Point mutations in an antibody Fv against a bacterial ABM domain-containing protein

Target sequence: MTTLFVRHDVSDYAAWRKVYDEFRPVQKANGVTAEAVYQATDNPNDVTVTHEFATIEAAQAFGKLEELKAAMRKGGVLGTPTVWFTNKA

Starting Fv: VH: EVQLVESGAEVKKPGSSVKVSCKASGYTFSLSPIHWVRQAPGQGLEWMGGITVMSDVEYYAQKFQGRVTITADESTSTAYMELSSLRSEDTAVYYCARESQEYMTALDVWGQGTTVTVSS VL: QSALTQPASVSGSLGQSVTISCTGTSSDTLAGQRVSWYQQHPGKAPNLMIYESIRPSGVSNRFSGSKSGNTASLTISGLQAEDEADYYCSSYTEDEPLVFGGGTKLTVL

Predicted starting complex, target first:
Amino acid sequence: MTTLFVRHDVSDYAAWRKVYDEFRPVQKANGVTAEAVYQATDNPNDVTVTHEFATIEAAQAFGKLEELKAAMRKGGVLGTPTVWFTNKA
Amino acid sequence: EVQLVESGAEVKKPGSSVKVSCKASGYTFSLSPIHWVRQAPGQGLEWMGGITVMSDVEYYAQKFQGRVTITADESTSTAYMELSSLRSEDTAVYYCARESQEYMTALDVWGQGTTVTVSS
Amino acid sequence: QSALTQPASVSGSLGQSVTISCTGTSSDTLAGQRVSWYQQHPGKAPNLMIYESIRPSGVSNRFSGSKSGNTASLTISGLQAEDEADYYCSSYTEDEPLVFGGGTKLTVL
Repeated sequence: MTTLFVRHDVSDYAAWRKVYDEFRPVQKANGVTAEAVYQATDNPNDVTVTHEFATIEAAQAFGKLEELKAAMRKGGVLGTPTVWFTNKA
Repeated sequence: EVQLVESGAEVKKPGSSVKVSCKASGYTFSLSPIHWVRQAPGQGLEWMGGITVMSDVEYYAQKFQGRVTITADESTSTAYMELSSLRSEDTAVYYCARESQEYMTALDVWGQGTTVTVSS
Repeated sequence: QSALTQPASVSGSLGQSVTISCTGTSSDTLAGQRVSWYQQHPGKAPNLMIYESIRPSGVSNRFSGSKSGNTASLTISGLQAEDEADYYCSSYTEDEPLVFGGGTKLTVL
């Protein structure tokens, strides 16, 4: 079981969250089995997202989706996201 | 020691392409984005684009969209930047730089730079 | 044309303090954005000096960063001859994930 972590700033959390929620069917269609959203305690626009997958290959494929890149732009994601993969211990 | 080592200087004719390599060592290559920044003689720094190596997602400055291609090869820990349809204004030093793992969007390690000269 | 505006040059005498500004345009506000500062000596690659108000390891405590509204500032105290260099701010815009200011040449008198 692989978890994809994505951290980025957003211009406005509420606007971003609306786009994020609208994207959830695409997440499910592309192998996301669980997801969560976290805000930094000192900056609500510093967002970390987790997406769980059955395999690292599914996680990597999801990270490359053109639909994901478009959704991030629409949601007001700023900068280049920080991305890493973990296995659940 | 974390290092980015760029390929050697290039002399190119207008209308051709150049591909600069950036070999990383001393860290896990996939954990940090690689950015490309150029500097024309006597001019400031200009961001061209970058790649999130782990997810293989490219970002390009609007000015360079359509002329620049950025790639990464995890097996060799090497990033590449290719600039096509070269003009004399593309004469510059081309840097690769690593985005910090601690400081989001900050470029904490730089290559020495690759001089590209475009002349007839 | 950069979305981040810096003065073309600033100067100060040895031992004094100088401040270099970096201002976003109305469409590229720095409020809530992260700002980094780089030092570049002639013929060398840039060097990260400041991330927001944090100094990376190895950077002199004479360098500090701050931001108020749409303007970020780099302050260099106790000016030394080796501080003479070009200084760049960087941030991001709605359209571009990374952008540099035009640069400021610091002359130490």

The site on this ABM domain-containing protein spans strands (including R7 to D9, D46 and T82 to F85), a loop from L78 to P81, and helical residues such as K64 and K69. Fv residues are marked heavy or light, and numbering is sequential along each chain. In the starting design, CDR-H2 lies against target K69, T80 and V83 to F85, while CDR-H3 meets R7, H8 and T80. The light chain covers target D9, D46 and L78 to T80.

All structures and binding changes here are computed rather than measured, and each outcome reflects how a structure prediction rates the variant's interface. Each variant adds one mutation to the incumbent, the best design so far, and is compared with it.

Variant 1. Light R34W replaces a CDR-L1 arginine that forms salt bridges with target D9 and D46 while lying near the like-charged R7. The variant is predicted to bind more weakly, and the starting design remains the incumbent. The mutant cannot be placed on the target with confidence. Tryptophan has no charge to offer the aspartates, which probably matters more than any relief of repulsion from target R7.

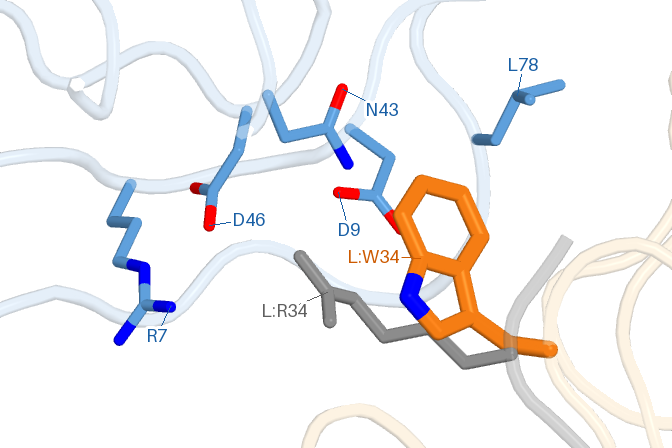
Light R34W, overlaid on the incumbent's pose, with the old side chain in gray, the new one in orange, and target R7, D9, N43, D46 and L78 in blue. Throughout, dashed lines are the polar contacts of just the one model drawn; the text counts only contacts that most of the models share.

Variant 2. Heavy P33V alters a CDR-H1 proline that only grazes target T80 and P81. Predicted binding is essentially unchanged, and proline stays. Valine makes the same marginal contact, while heavy T52 takes over from heavy M54 against target V83. Either small nonpolar residue seems to fit here.

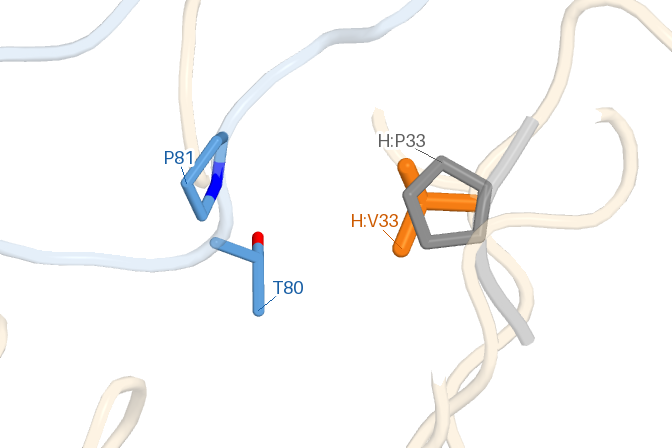
Heavy P33V beside target T80 and P81.

Variant 3. Heavy D56K reverses the charge of a CDR-H2 residue in slight contact with target K64. The mutation is predicted to destabilize the complex and is not kept. No reliable pose emerges, but repulsion between the new lysine and target K64 is a plausible cause.

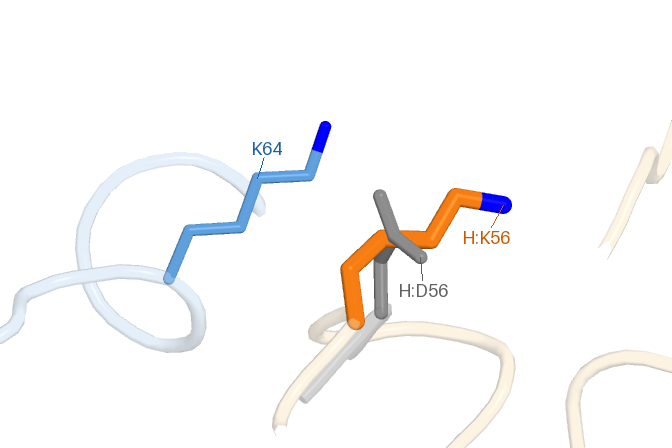
Heavy D56K with target K64.

Variant 4. Light Y92Q changes a CDR-L3 tyrosine that hydrogen-bonds to target D9 and rests against L78 and G79. This variant is expected to be a weaker binder, so tyrosine is retained. The new contacts are uncertain. Glutamine can form hydrogen bonds, but it probably cannot both reach the aspartate and cover the loop as the aromatic side chain does.

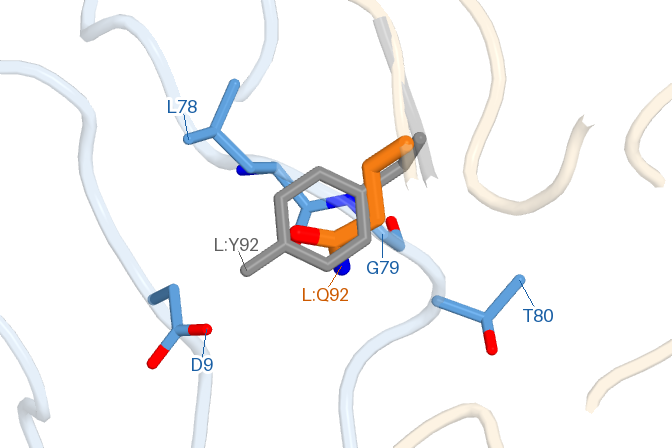
Light Y92Q, overlaid on the incumbent's pose, with target D9, L78, G79 and T80.

Variant 5. Light R34N puts a short, neutral amide in place of the arginine paired with target D9 and D46. Weaker binding is predicted, and the incumbent stands. The modelled placement is too doubtful to interpret. With both a large aromatic and a small polar residue falling short, the likely requirement is arginine's positive charge and reach.

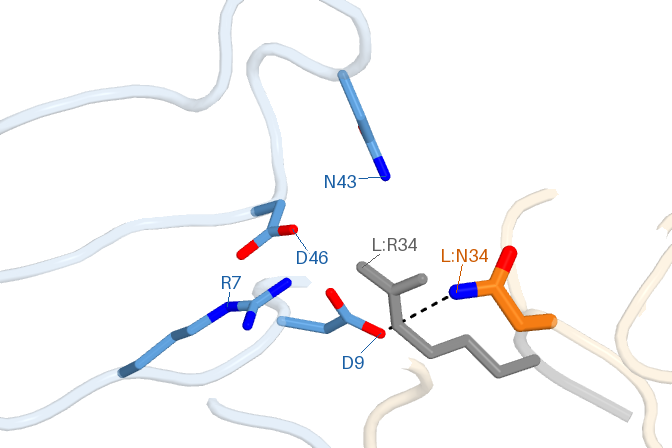
Light R34N among target R7, D9, N43 and D46.

Variant 6. Heavy M104E introduces an acid in CDR-H3, where methionine lies against target R7 and H8. The variant is predicted to bind more weakly and is set aside. It has no dependable bound geometry. Although the nearby target R7 could in principle pair with glutamate, D9 and D46 are also close, and the position may favor nonpolar packing over added negative charge.

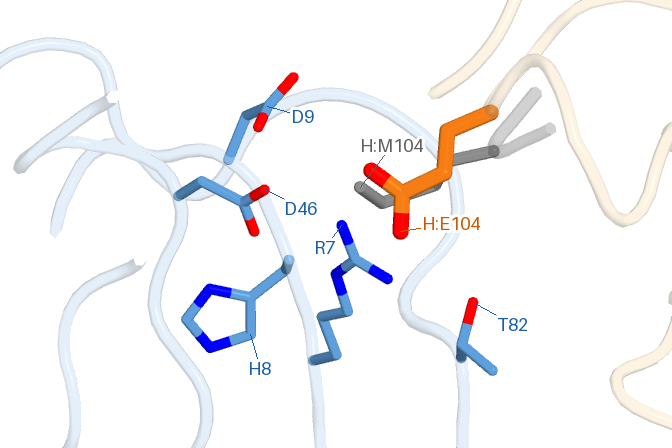
Heavy M104E with target R7, H8, D9, D46 and T82.

Variant 7. Light D95P affects a CDR-L3 residue that has no persistent contact with the target. It is predicted to destabilize the complex, so aspartate stays. The resulting pose is uncertain, and direct contacts do not explain the loss. Proline may distort the loop that presents light Y92 and P97.

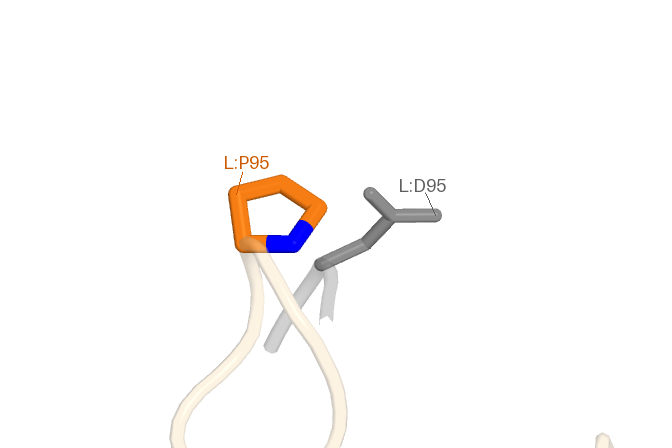
Light D95P, with no target residue near enough to be drawn.

Variant 8. Heavy H35S shortens a CDR-H1 side chain that brushes target T80. The variant is expected to bind about as well as the incumbent and does not replace it. Serine makes no lasting target contact, and light P97 loses its packing against T80. The histidine appears to contribute little.

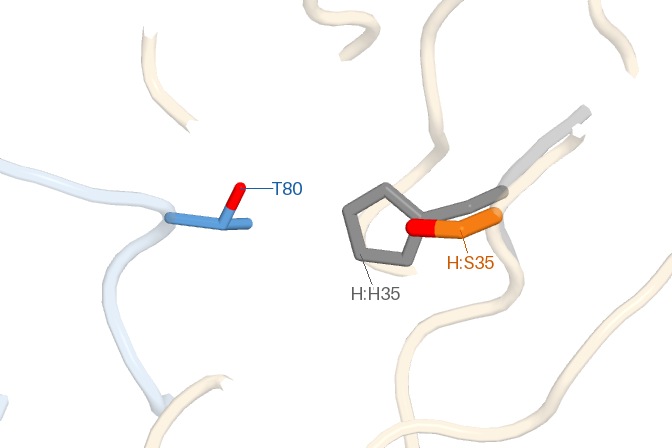
Heavy H35S near target T80.

Variant 9. Heavy S55L enlarges a CDR-H2 residue that only just reaches target G63, K64 and V83. The variant is predicted to bind much more tightly and becomes the incumbent. Leucine settles against target G63, V83 and F85. It probably fills a hydrophobic space between helix and strand that the small, polar serine leaves open.

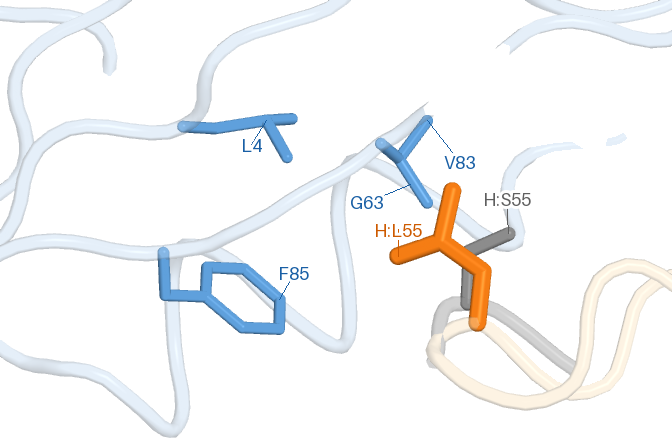
Heavy S55L with target L4, G63, V83 and F85.

Variant 10. Light Y92W places a larger ring where tyrosine hydrogen-bonds to target D9 and packs against D9, L78 and G79. A far weaker binder is expected, and the mutation is dropped. No trustworthy arrangement of the complex is obtained. Taken with light Y92Q, this suggests that neither polarity nor aromaticity is enough, and that tyrosine's shape and hydroxyl position both matter.

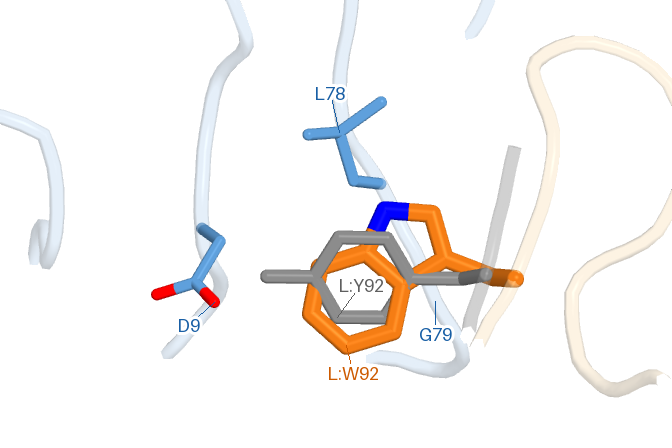
Light Y92W beside target D9, L78 and G79.

Variant 11. Heavy L55Q exchanges the leucine against target G63, V83 and F85 for a polar residue of similar size. The mutation is predicted to destabilize the complex greatly, so leucine is kept. Glutamine still meets target G63 and V83 but not F85. Since serine and glutamine both trail leucine, this patch seems to need nonpolar character as well as bulk.

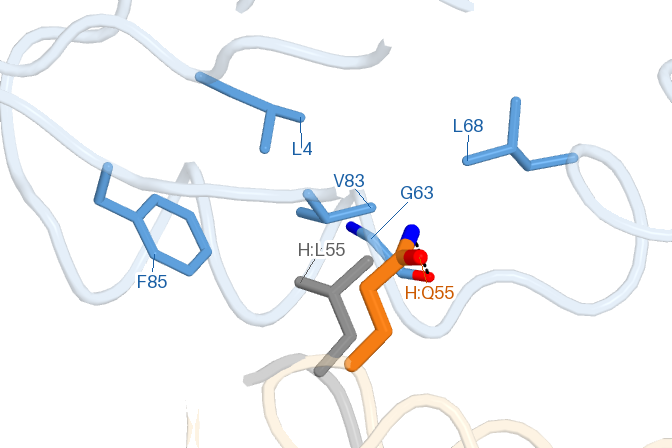
Heavy L55Q with target L4, G63, L68, V83 and F85.

Variant 12. Heavy T105R brings a long, charged side chain to a CDR-H3 position that skims target G79. Binding is predicted to be much weaker, and threonine remains. Arginine packs against target G79 and T80 and hydrogen-bonds to the T80 backbone. Light Q33 also gains contact with target L78, and light E94 a hydrogen bond to target S11. However, heavy V57 loses its packing on target K69, heavy Y59 its packing on target P81, and light R34 its salt bridge to target D9. Accommodating arginine apparently shifts the Fv at the expense of more valuable interactions.

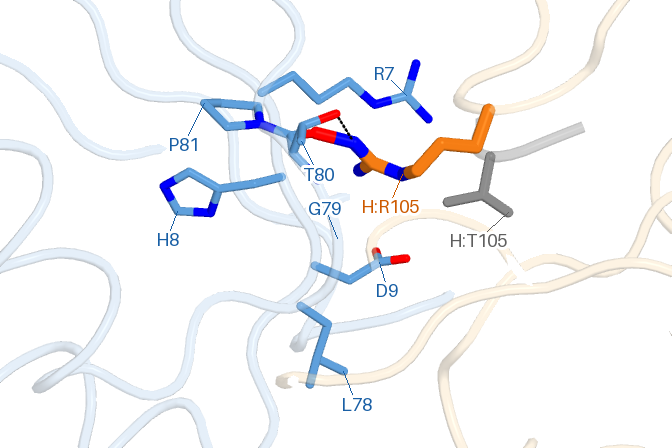
Heavy T105R with target R7 to D9 and L78 to P81.

Variant 13. Heavy M104P substitutes proline for the methionine that, in this incumbent, rests on target R7. The variant is expected to be a much weaker binder and is not carried forward. Its position on the target is unresolved. Like glutamate, proline lacks methionine's long nonpolar side chain, and it may also reshape CDR-H3.

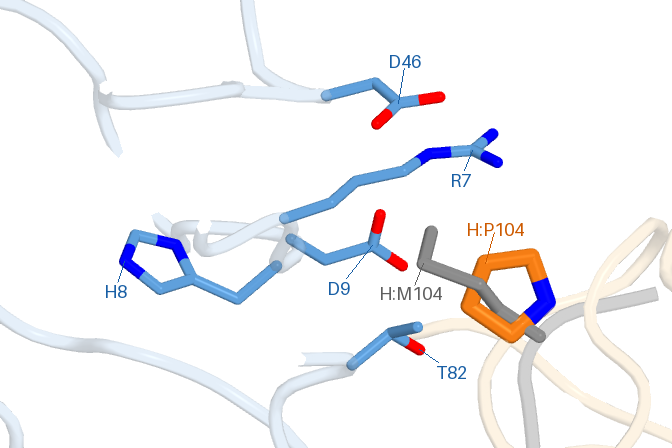
Heavy M104P with target R7, H8, D9, D46 and T82.

Variant 14. Light P97N replaces a CDR-L3 proline lying against target G79 and T80. The predicted stability of the complex hardly changes, and the incumbent is retained. Asparagine keeps the packing on target G79 and hydrogen-bonds to its backbone, but no longer packs against T80. The gain and loss may roughly cancel.

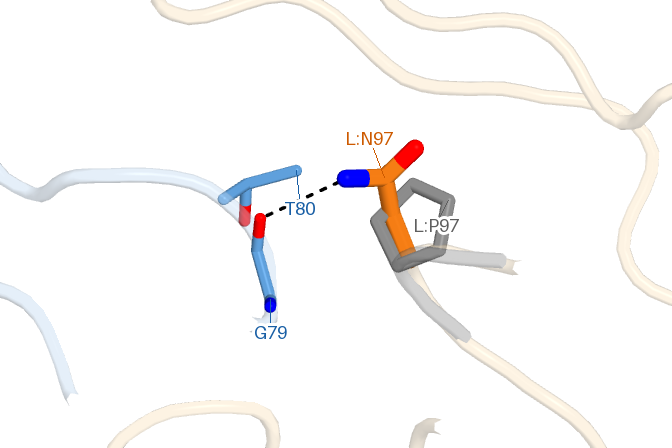
Light P97N beside target G79 and T80.

Variant 15. Heavy M54A trims a CDR-H2 methionine that extends across target V83, W84 and F85. Tighter binding is predicted, and this variant, which also carries heavy L55, becomes the incumbent. Alanine packs only against target V83, and heavy Y59 loses its packing on target P81. The contacts do not explain the improvement. One possibility is that a smaller side chain lets the loop seat more comfortably against the strand.

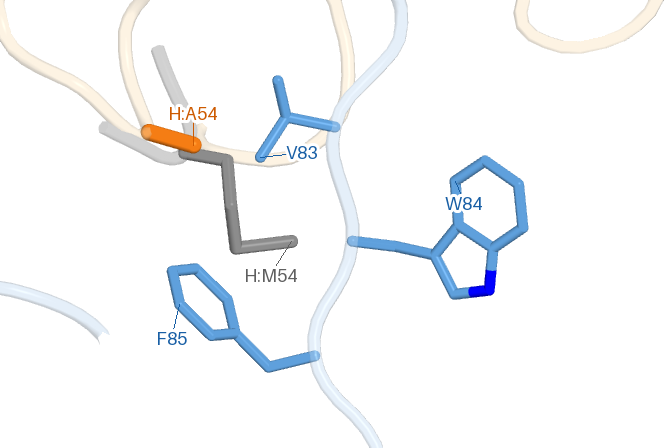
Heavy M54A with target V83, W84 and F85.

Variant 16. Heavy V57M lengthens a CDR-H2 side chain that leans on target K69. The mutation is predicted to stabilize the complex substantially and joins heavy A54 and L55 in the incumbent. Methionine runs along target K69, M72 and R73. Backbone hydrogen bonds appear from heavy V53 to target K64 and from heavy E58 to target R73, and heavy L55 now reaches target M72. The flexible side chain probably suits the nonpolar surface formed by target M72 and the stems of K69 and R73, drawing the loop toward the helix.

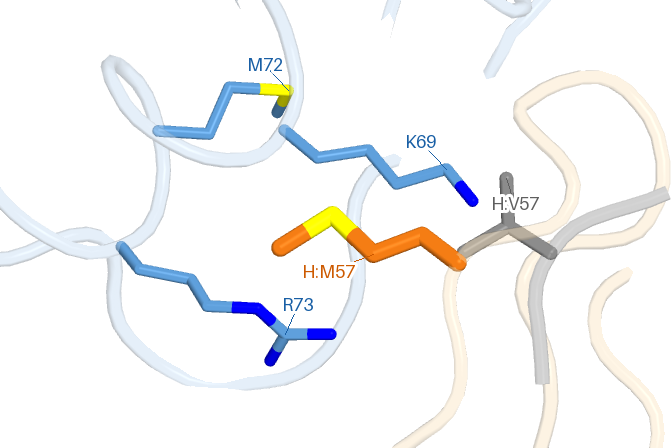
Heavy V57M with target K69, M72 and R73.

Variant 17. Heavy T105G removes the CDR-H3 side chain that lightly touches target G79. The variant is predicted to bind about as tightly as the incumbent, which stays in place. Glycine has no consistent target contact. Together with heavy T105R, this suggests that the position needs little from its side chain but accommodates a large, charged one poorly.

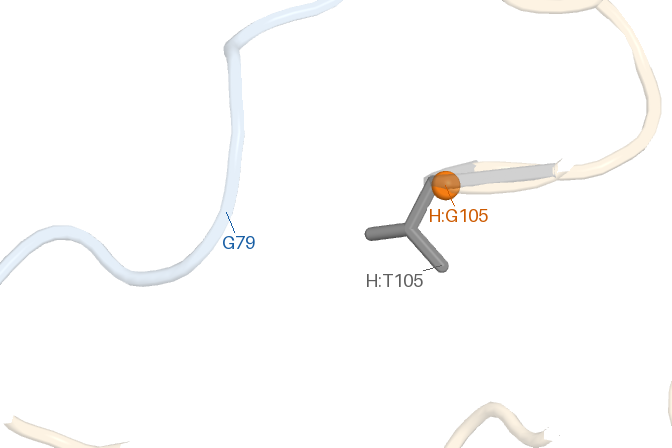
Heavy T105G near target G79.

The best design overall is variant 16, which carries heavy M54A, S55L and V57M and is predicted to bind much more tightly than the starting Fv. Its interface is modelled with confidence.

Final Fv: VH: EVQLVESGAEVKKPGSSVKVSCKASGYTFSLSPIHWVRQAPGQGLEWMGGITVALDMEYYAQKFQGRVTITADESTSTAYMELSSLRSEDTAVYYCARESQEYMTALDVWGQGTTVTVSS VL: QSALTQPASVSGSLGQSVTISCTGTSSDTLAGQRVSWYQQHPGKAPNLMIYESIRPSGVSNRFSGSKSGNTASLTISGLQAEDEADYYCSSYTEDEPLVFGGGTKLTVL

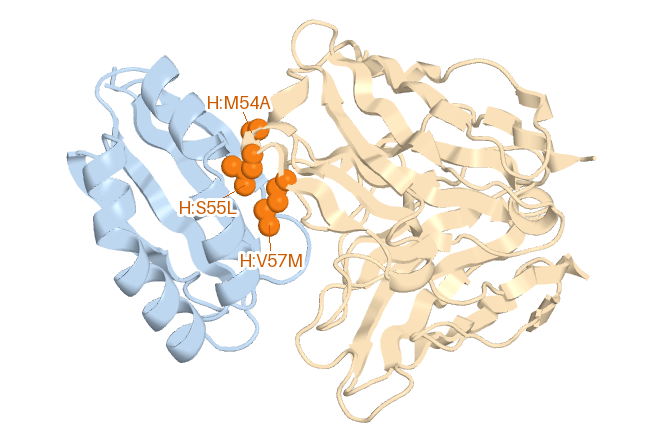
The whole final complex, with the target in pale blue, the Fv in pale orange, and the side chains changed by heavy M54A, S55L and V57M as orange spheres.

Against this target, the predictions favor a CDR-H2 with well-fitted nonpolar side chains: leucine at heavy 55 between target G63, M72 and V83, and methionine at heavy 57 along K69, M72 and R73. Bulk is not favored everywhere, since alanine outranks methionine at heavy 54. Acidic residues complement the nearby lysines, with framework residue heavy E74 forming a salt bridge to target K64 in the final model, and aspartate preferred to lysine at heavy 56.

Around target D9, the predictions favor arginine at light 34 to pair with D9 and D46, tyrosine at light 92 to hydrogen-bond to D9 while covering L78 and G79, and methionine at heavy 104 against R7 and H8. Heavy Y59 and E99 contact target T80, and heavy L31 contacts target W84, although no variant tests them. Heavy P33V, H35S and T105G and light P97N are tolerated without benefit.

The changes to avoid, according to the predictions, are polar residues at heavy 55, loss of the charge at light 34, glutamine or tryptophan at light 92, an acid or proline at heavy 104, proline at light 95, and a long basic side chain at heavy 56 or 105.